Q: What is the target, and where does the binder sit?

A: It is an exosome protein from Candidatus Woesearchaeota. An 86-residue helical minibinder lies across its strands and neighbouring loops. Every structure and binding outcome here comes from computation, not experiment.

Q: Here is the target: MTKKKLANKVWVSVFAEEADNPEGVESCLRSFLPENIKEEEIRLEKRTAKGFNDTPIHVFELELEKDRQINPFLEKLSSMLTSQQKELLLRQADNRLDEDLKFFMRLDKAKLLKEGKAWITDSGDCFHIKVSLAVFPKKTEGAIKLLNDIFGLNHVEA

And the starting binder: MKELVLKIIEAVKGDESLSQEQKQKATDLLRRGLELAEIIEEMSGGWLAQDKKKIYSVAAVKVMDELGDKGPEAQRLARELKAKAQ

In silico complex, binder last:
Amino acid sequence: MTKKKLANKVWVSVFAEEADNPEGVESCLRSFLPENIKEEEIRLEKRTAKGFNDTPIHVFELELEKDRQINPFLEKLSSMLTSQQKELLLRQADNRLDEDLKFFMRLDKAKLLKEGKAWITDSGDCFHIKVSLAVFPKKTEGAIKLLNDIFGLNHVEA
Amino acid sequence: MKELVLKIIEAVKGDESLSQEQKQKATDLLRRGLELAEIIEEMSGGWLAQDKKKIYSVAAVKVMDELGDKGPEAQRLARELKAKAQ
Repeated sequence: MTKKKLANKVWVSVFAEEADNPEGVESCLRSFLPENIKEEEIRLEKRTAKGFNDTPIHVFELELEKDRQINPFLEKLSSMLTSQQKELLLRQADNRLDEDLKFFMRLDKAKLLKEGKAWITDSGDCFHIKVSLAVFPKKTEGAIKLLNDIFGLNHVEA
Repeated sequence: MKELVLKIIEAVKGDESLSQEQKQKATDLLRRGLELAEIIEEMSGGWLAQDKKKIYSVAAVKVMDELGDKGPEAQRLARELKAKAQ
């Protein structure tokens, strides 16, 4: 993974109901960061919403704004995905970019929590990843080039 | 679908045949739906709208259950919401 600026900000968000073990979900979010990141530098926001059956839904959001957090996160994310999954993301890149050139993807919640396995999903029962790509000028072609830097198969991989 | 949810809230509040308890519970369910839908939008953007549809569909069903045989305008709007949610 290159050390150049890839993103201005990353969000990793997840719902946790009682059955999901909210403490385990929070711990999973924190595990995306390398051990050398100090606890006081971690921006993890917590909200509580009420579900339709009156039970609490915890909403966790990890926010990464510094390159020393973002770059290792993107490197780890890329290393957890198979070549086929990365090809899928790049093939779908136009559909995963919004007007502000933020990139969206989802990881299956159960597979990550129970198996430590990154698995791309379209299900809402997921970890949501949003990346504000550091593209200038703001053009889709530049955004796709950055996505290739993050997920591209030009790197030596397993 | 947010506009339709707001219309259901107005219909619930204006229906004198509903008890205060029914009005409060139905309104609470609809507002929870709005909040959850906004949170999903923040997390996923508009890329996968299906999650918002599921939230609104559940809210519609819960409101209809709460109203029972009462609130015909709110019920009509809730059925419309459920239909638009798939």

What does A59E do to complex formation?

A: It is predicted to be strongly disfavoured. Binder Ala59, in helix 3, rests against target Phe52, and with glutamate no reliable pose emerges. A larger, charged group probably fits poorly beside that ring.

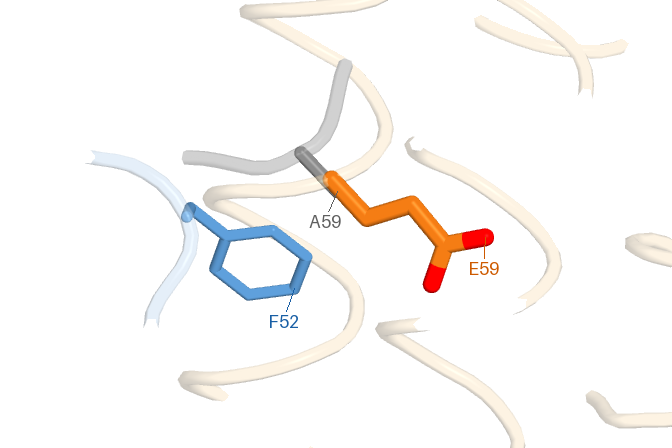
A59E beside target Phe52, with the old side chain gray, the new one orange and target residues blue. Only one of the repeated predictions is pictured each time, with dashes for its possible hydrogen bonds; some don't hold up in repeat predictions, and the text doesn't count them.

Q: Is binding impaired by I40L, W47D and D51R?

A: Yes, in the prediction. Binder Leu40 still meets target Phe15, but Asp47 loses the tryptophan's packing against target Asn95 and Arg96. Binder Arg51 trades a salt bridge to target Arg106 for contacts with Phe15 and Gly124. Either loss could matter.

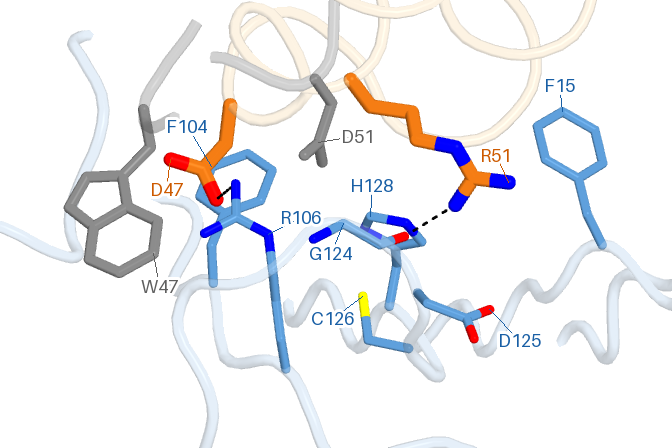
D51R and W47D near target Phe15, Arg106 and Gly124.

Q: I can only afford designs that improve binding. Does K25R with I40T and M43K qualify?

A: It doesn't; predicted binding goes down. Binder Lys43 pairs with target Glu61 but leaves Phe15 and sits near positively charged Arg47. Binder Thr40 only grazes target Phe15, and position 25 stays unengaged. Poorer cover of that ring may be the cost.

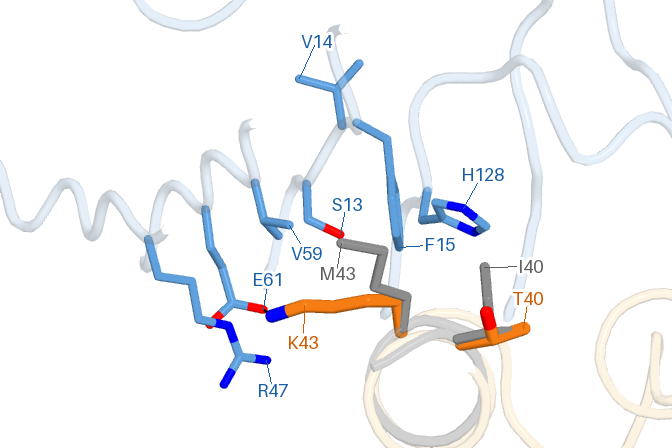
M43K and I40T near target Phe15, Arg47 and Glu61.

Q: What is the forecast for R32S?

A: Complex formation is predicted to be disfavoured. Binder Arg32, in helix 2, forms a salt bridge with target Asp54 and a hydrogen bond to the Gly51 backbone. Serine reaches target Phe52 and the Lys50 backbone instead, apparently a poor exchange.

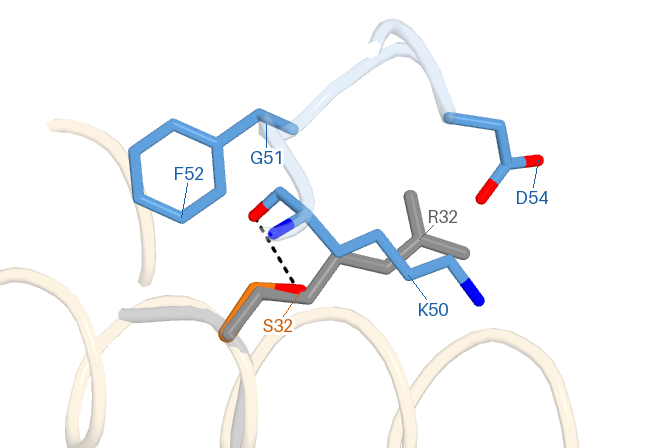
R32S among target Lys50, Gly51, Phe52 and Asp54.

Q: Do G33M, E42D and G45Y impair binding?

A: Yes, severely, with no dependable pose predicted. Binder Glu42 normally engages target Arg47 and the Lys130 backbone, while the glycines skim target Phe52 and Phe104. A shorter acid or added bulk could be responsible.

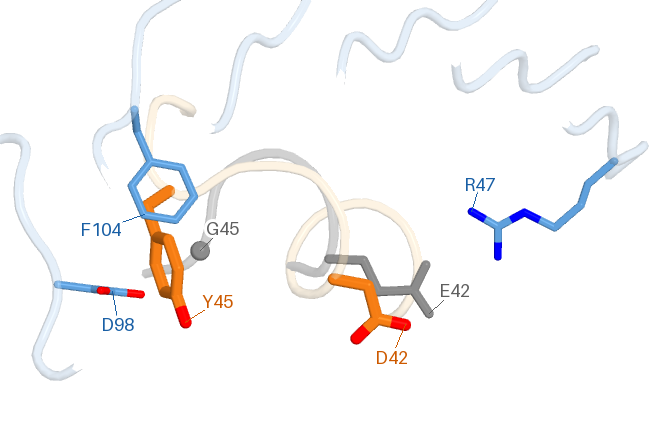
E42D and G45Y, laid onto the earlier pose, near target Arg47, Asp98 and Phe104.

Q: Does L29V earn a place in my budget?

A: No; predicted binding falls. In binder helix 2, valine sits against target Phe52, which leucine only brushes, so the contacts don't explain the decline.

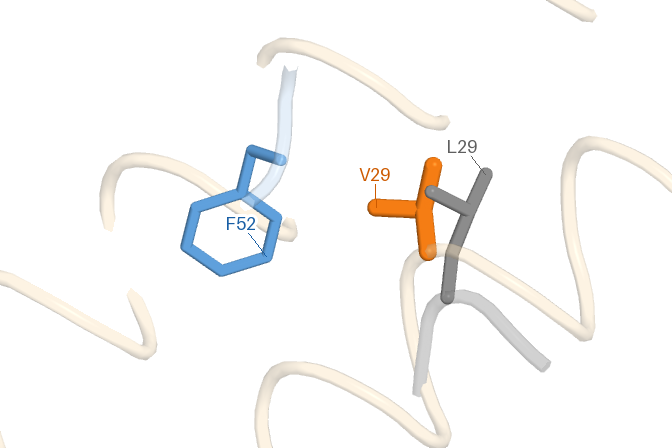
L29V beside target Phe52.

Q: How do I39W, E42Q and S44M affect complex formation?

A: It is predicted to be heavily disfavoured, and the pose is uncertain. Binder Ile39 normally fits against target Phe15 and Val59, where tryptophan may be too big. The other replacements remove the charge that pairs with target Arg47 and the hydroxyl that bonds to Arg106 and His128.

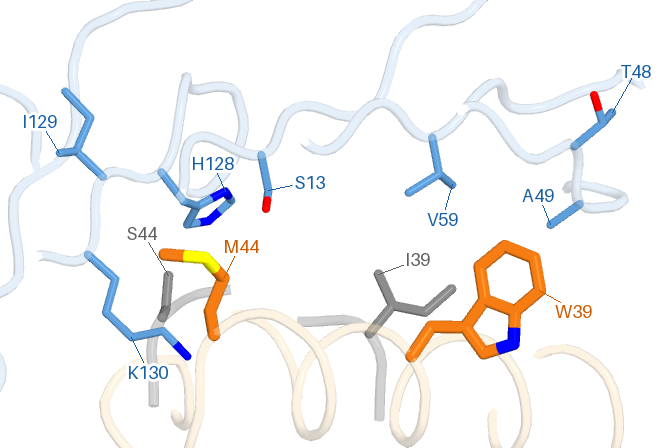
I39W and S44M near target Ser13, Val59 and His128.

Q: Is binding impaired by L36P?

A: Yes, predicted binding drops sharply, leaving no trustworthy pose. Binder Leu36 nestles against target Phe52 and Ile57; proline probably sacrifices that packing and distorts helix 2.

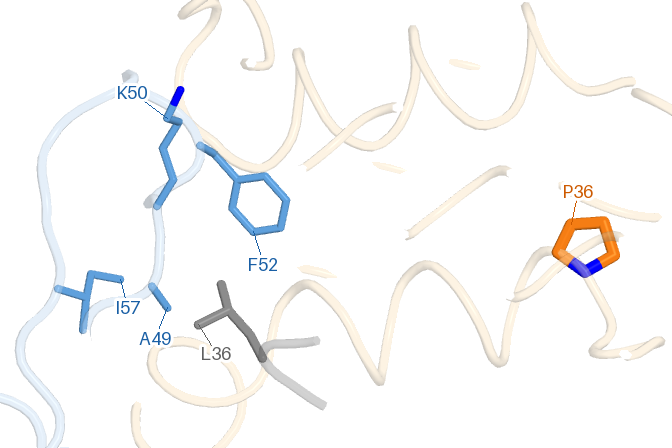
L36P, laid onto the earlier pose, near target Phe52 and Ile57.

Q: Does D51E qualify for funding?

A: It does; predicted binding goes up, making this the parent sequence for what follows. In binder helix 3, the longer acid exchanges a salt bridge to target Arg106 for packing against Phe15 and His128, with a hydrogen bond to the latter. The pose also shifts, so the benefit may not be purely local.

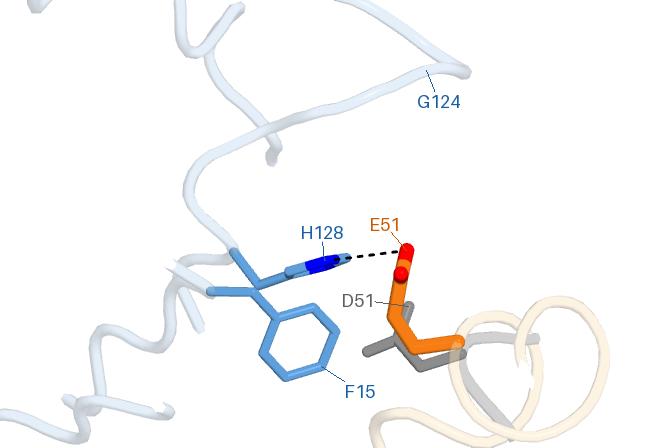
D51E near target Phe15, Gly124 and His128, with the old binder laid onto the new pose.

Q: What should I expect from W47L, E51D and P72K?

A: Complex formation is predicted to be disfavoured. Binder Trp47 now spans a broad patch including target Trp11, Phe104 and His128, whereas leucine meets Arg96 and Phe104. The pose shifts, binder Asp51 returns to target Arg106, and position 72 makes no lasting contact. This may simply undo the previous gain.

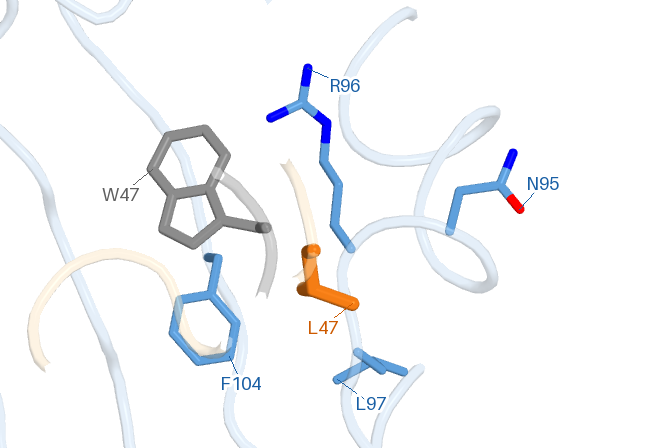
W47L near target Arg96 and Phe104, with the old binder laid onto the new pose.

Q: Do G46P, L48A and V58K impair binding?

A: Not at all; predicted binding is enhanced, and all three join the parent sequence. In a shifted pose, Pro46 in the binder's loop meets target Asp98 and Phe104, where glycine has no steady partner, and it may stiffen the turn. Binder Ala48 gives up target His128, while Lys58 keeps valine's contact with target Phe52. No single replacement can be credited.

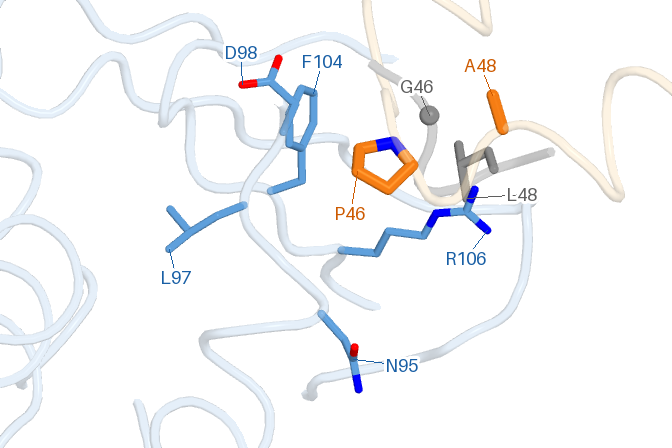
G46P and L48A near target Asp98, Phe104 and Arg106, with the old binder laid onto the new pose.

Q: Is R32E with E51D and A59D worth paying for?

A: No; predicted binding falls steeply. Binder Glu32 loses the links to target Gly51 and Asp54, and Asp59 hardly reaches target Phe52, although Asp51 keeps the salt bridge to target Arg106. The damage plausibly comes from binder positions 32 and 59, both sensitive to single replacements.

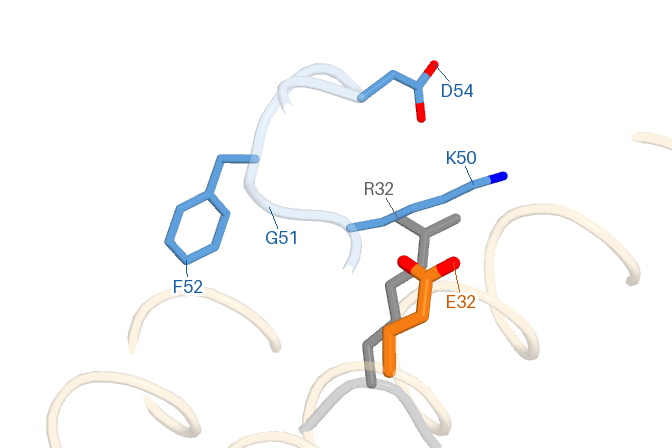
R32E near target Lys50, Gly51 and Asp54.

Q: Predict the outcome of K25D, P46F and W47D.

A: Complex formation is predicted to be strongly disfavoured. Binder Lys25 now pairs with target Asp54, a link aspartate loses. Binder Phe46 spreads over target Asn95 to Asp98, and Asp47 pairs with target Arg106 but forfeits the tryptophan's packing. The new contacts seemingly cannot cover the losses.

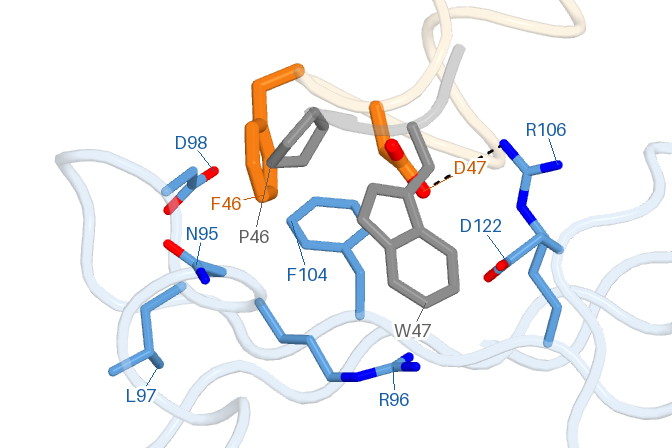
P46F and W47D near target Arg96, Phe104 and Arg106.

Q: Does binding suffer with I39L, M43L and E51D?

A: Yes, it is predicted to. Binder Leu39 loses target Val59 and Leu43 loses target Val14, though both still touch Phe15. Binder Asp51 keeps its polar links but loses packing against target Gly124. Side-chain shape may matter on these strands, beyond hydrophobicity.

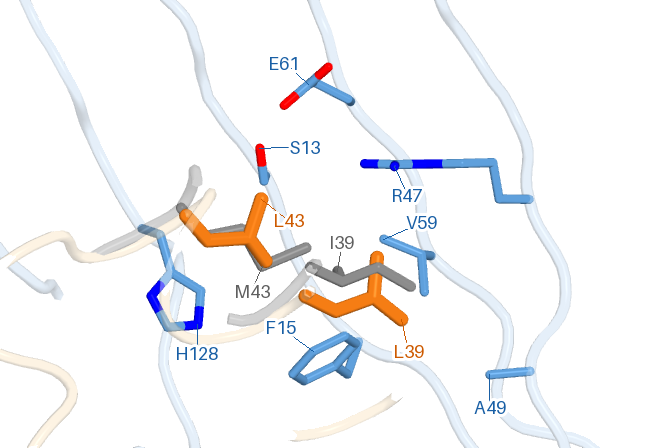
M43L and I39L near target Ser13, Phe15 and Val59.

Q: Would K25R, R32A and S44Y make my budget?

A: No; expected binding is far lower. Binder positions 25 and 32 both lose their salt bridges to target Asp54. Binder Tyr44 leans on target His128, abandoning serine's hydrogen bond to Arg106. Those polar links are probably hard to replace with packing.

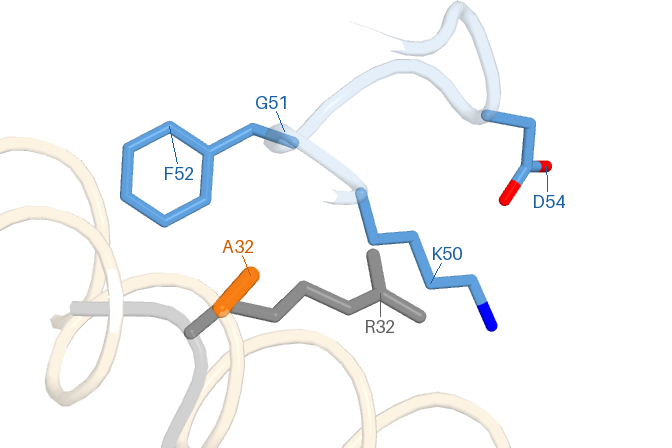
R32A near target Gly51, Phe52 and Asp54.

Q: What happens to the complex with E35D, G45F and P46E?

A: Its formation is predicted to be much less favourable. Binder Phe45 lands on target Ser13, Phe15 and His128, and the pose shifts, separating binder Met43 from that histidine. Binder Glu46 loses target Asp98, and Asp35 loses a faint touch on target Ala49. The new ring may displace helix 2.

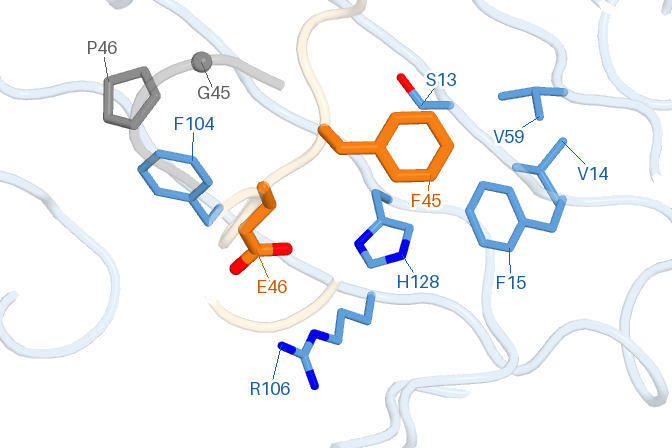
P46E and G45F near target Phe15, Phe104 and His128, with the old binder laid onto the new pose.

Q: Is binding impaired by R32H, I40M and I55T?

A: Yes, greatly, as modelled. Binder His32 stays against target Lys50 but loses Gly51 and Asp54. Binder Met40 meets target Phe15, and Thr55 retains target Phe52. Losing arginine's reach and charge is a likely cause, though not isolated here.

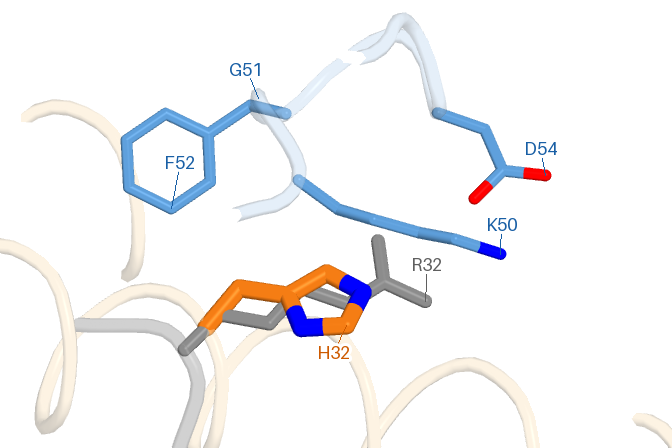
R32H near target Lys50, Gly51 and Asp54.

Q: Does T27V with W47L and E51D qualify?

A: It qualifies; predicted binding rises, and this becomes the parent sequence. Binder Leu47 trades target Arg96 for Phe104 and Met105, keeping its backbone hydrogen bond to Arg106. Binder Asp51 still holds target Arg106 and Gly124, while position 27 has no steady contact either way. W47L and E51D fare worse in the earlier design with P72K, so the remodelled loop may help, or Val27 may act indirectly.

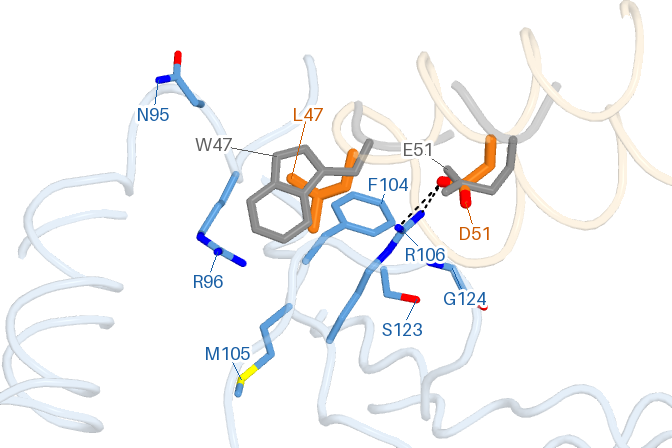
W47L and E51D near target Phe104, Met105, Arg106 and Gly124.

Q: Which design is best overall?

A: That last one, with a confidently modelled interface and far better predicted binding than the start. It carries T27V, G46P, W47L, L48A and V58K: MKELVLKIIEAVKGDESLSQEQKQKAVDLLRRGLELAEIIEEMSGPLAAQDKKKIYSKAAVKVMDELGDKGPEAQRLARELKAKAQ

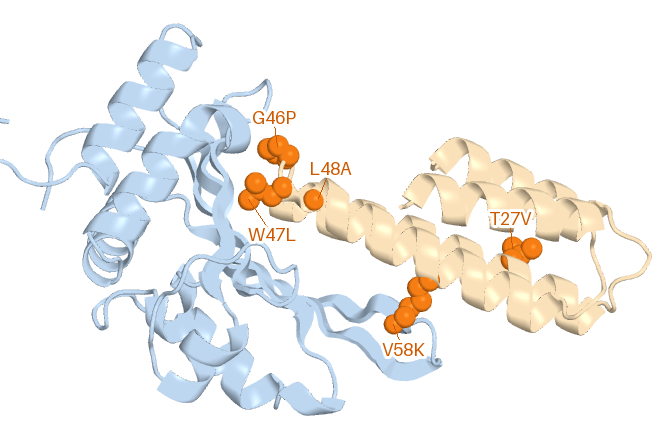
The final complex, with the target pale blue, the binder pale orange and side chains that differ from the start as orange spheres.

Q: What does this target want from a binder?

A: The predictions favour nonpolar cover for its aromatic rings. Binder Leu29, Leu36, Ile55 and a small Ala59 surround target Phe52, joined by Lys58 and Lys62. Binder Ile39, Ile40 and Met43 cover target Phe15, while Pro46 and Leu47, gained only in combinations, meet target Phe104.

They also favour matched polar partners: binder Lys25 and especially Arg32 for target Asp54, binder Glu42 for target Arg47, and binder Ser44 plus an acid at 51 for target Arg106. Which acid suits best may depend on its neighbours.

In the binder, they argue against acids at 59, proline at 36, valine at 29 and replacing Arg32. Less certainly, since these occur only in combinations, they disfavour aspartate at 47 and bulky side chains at 44 or 45.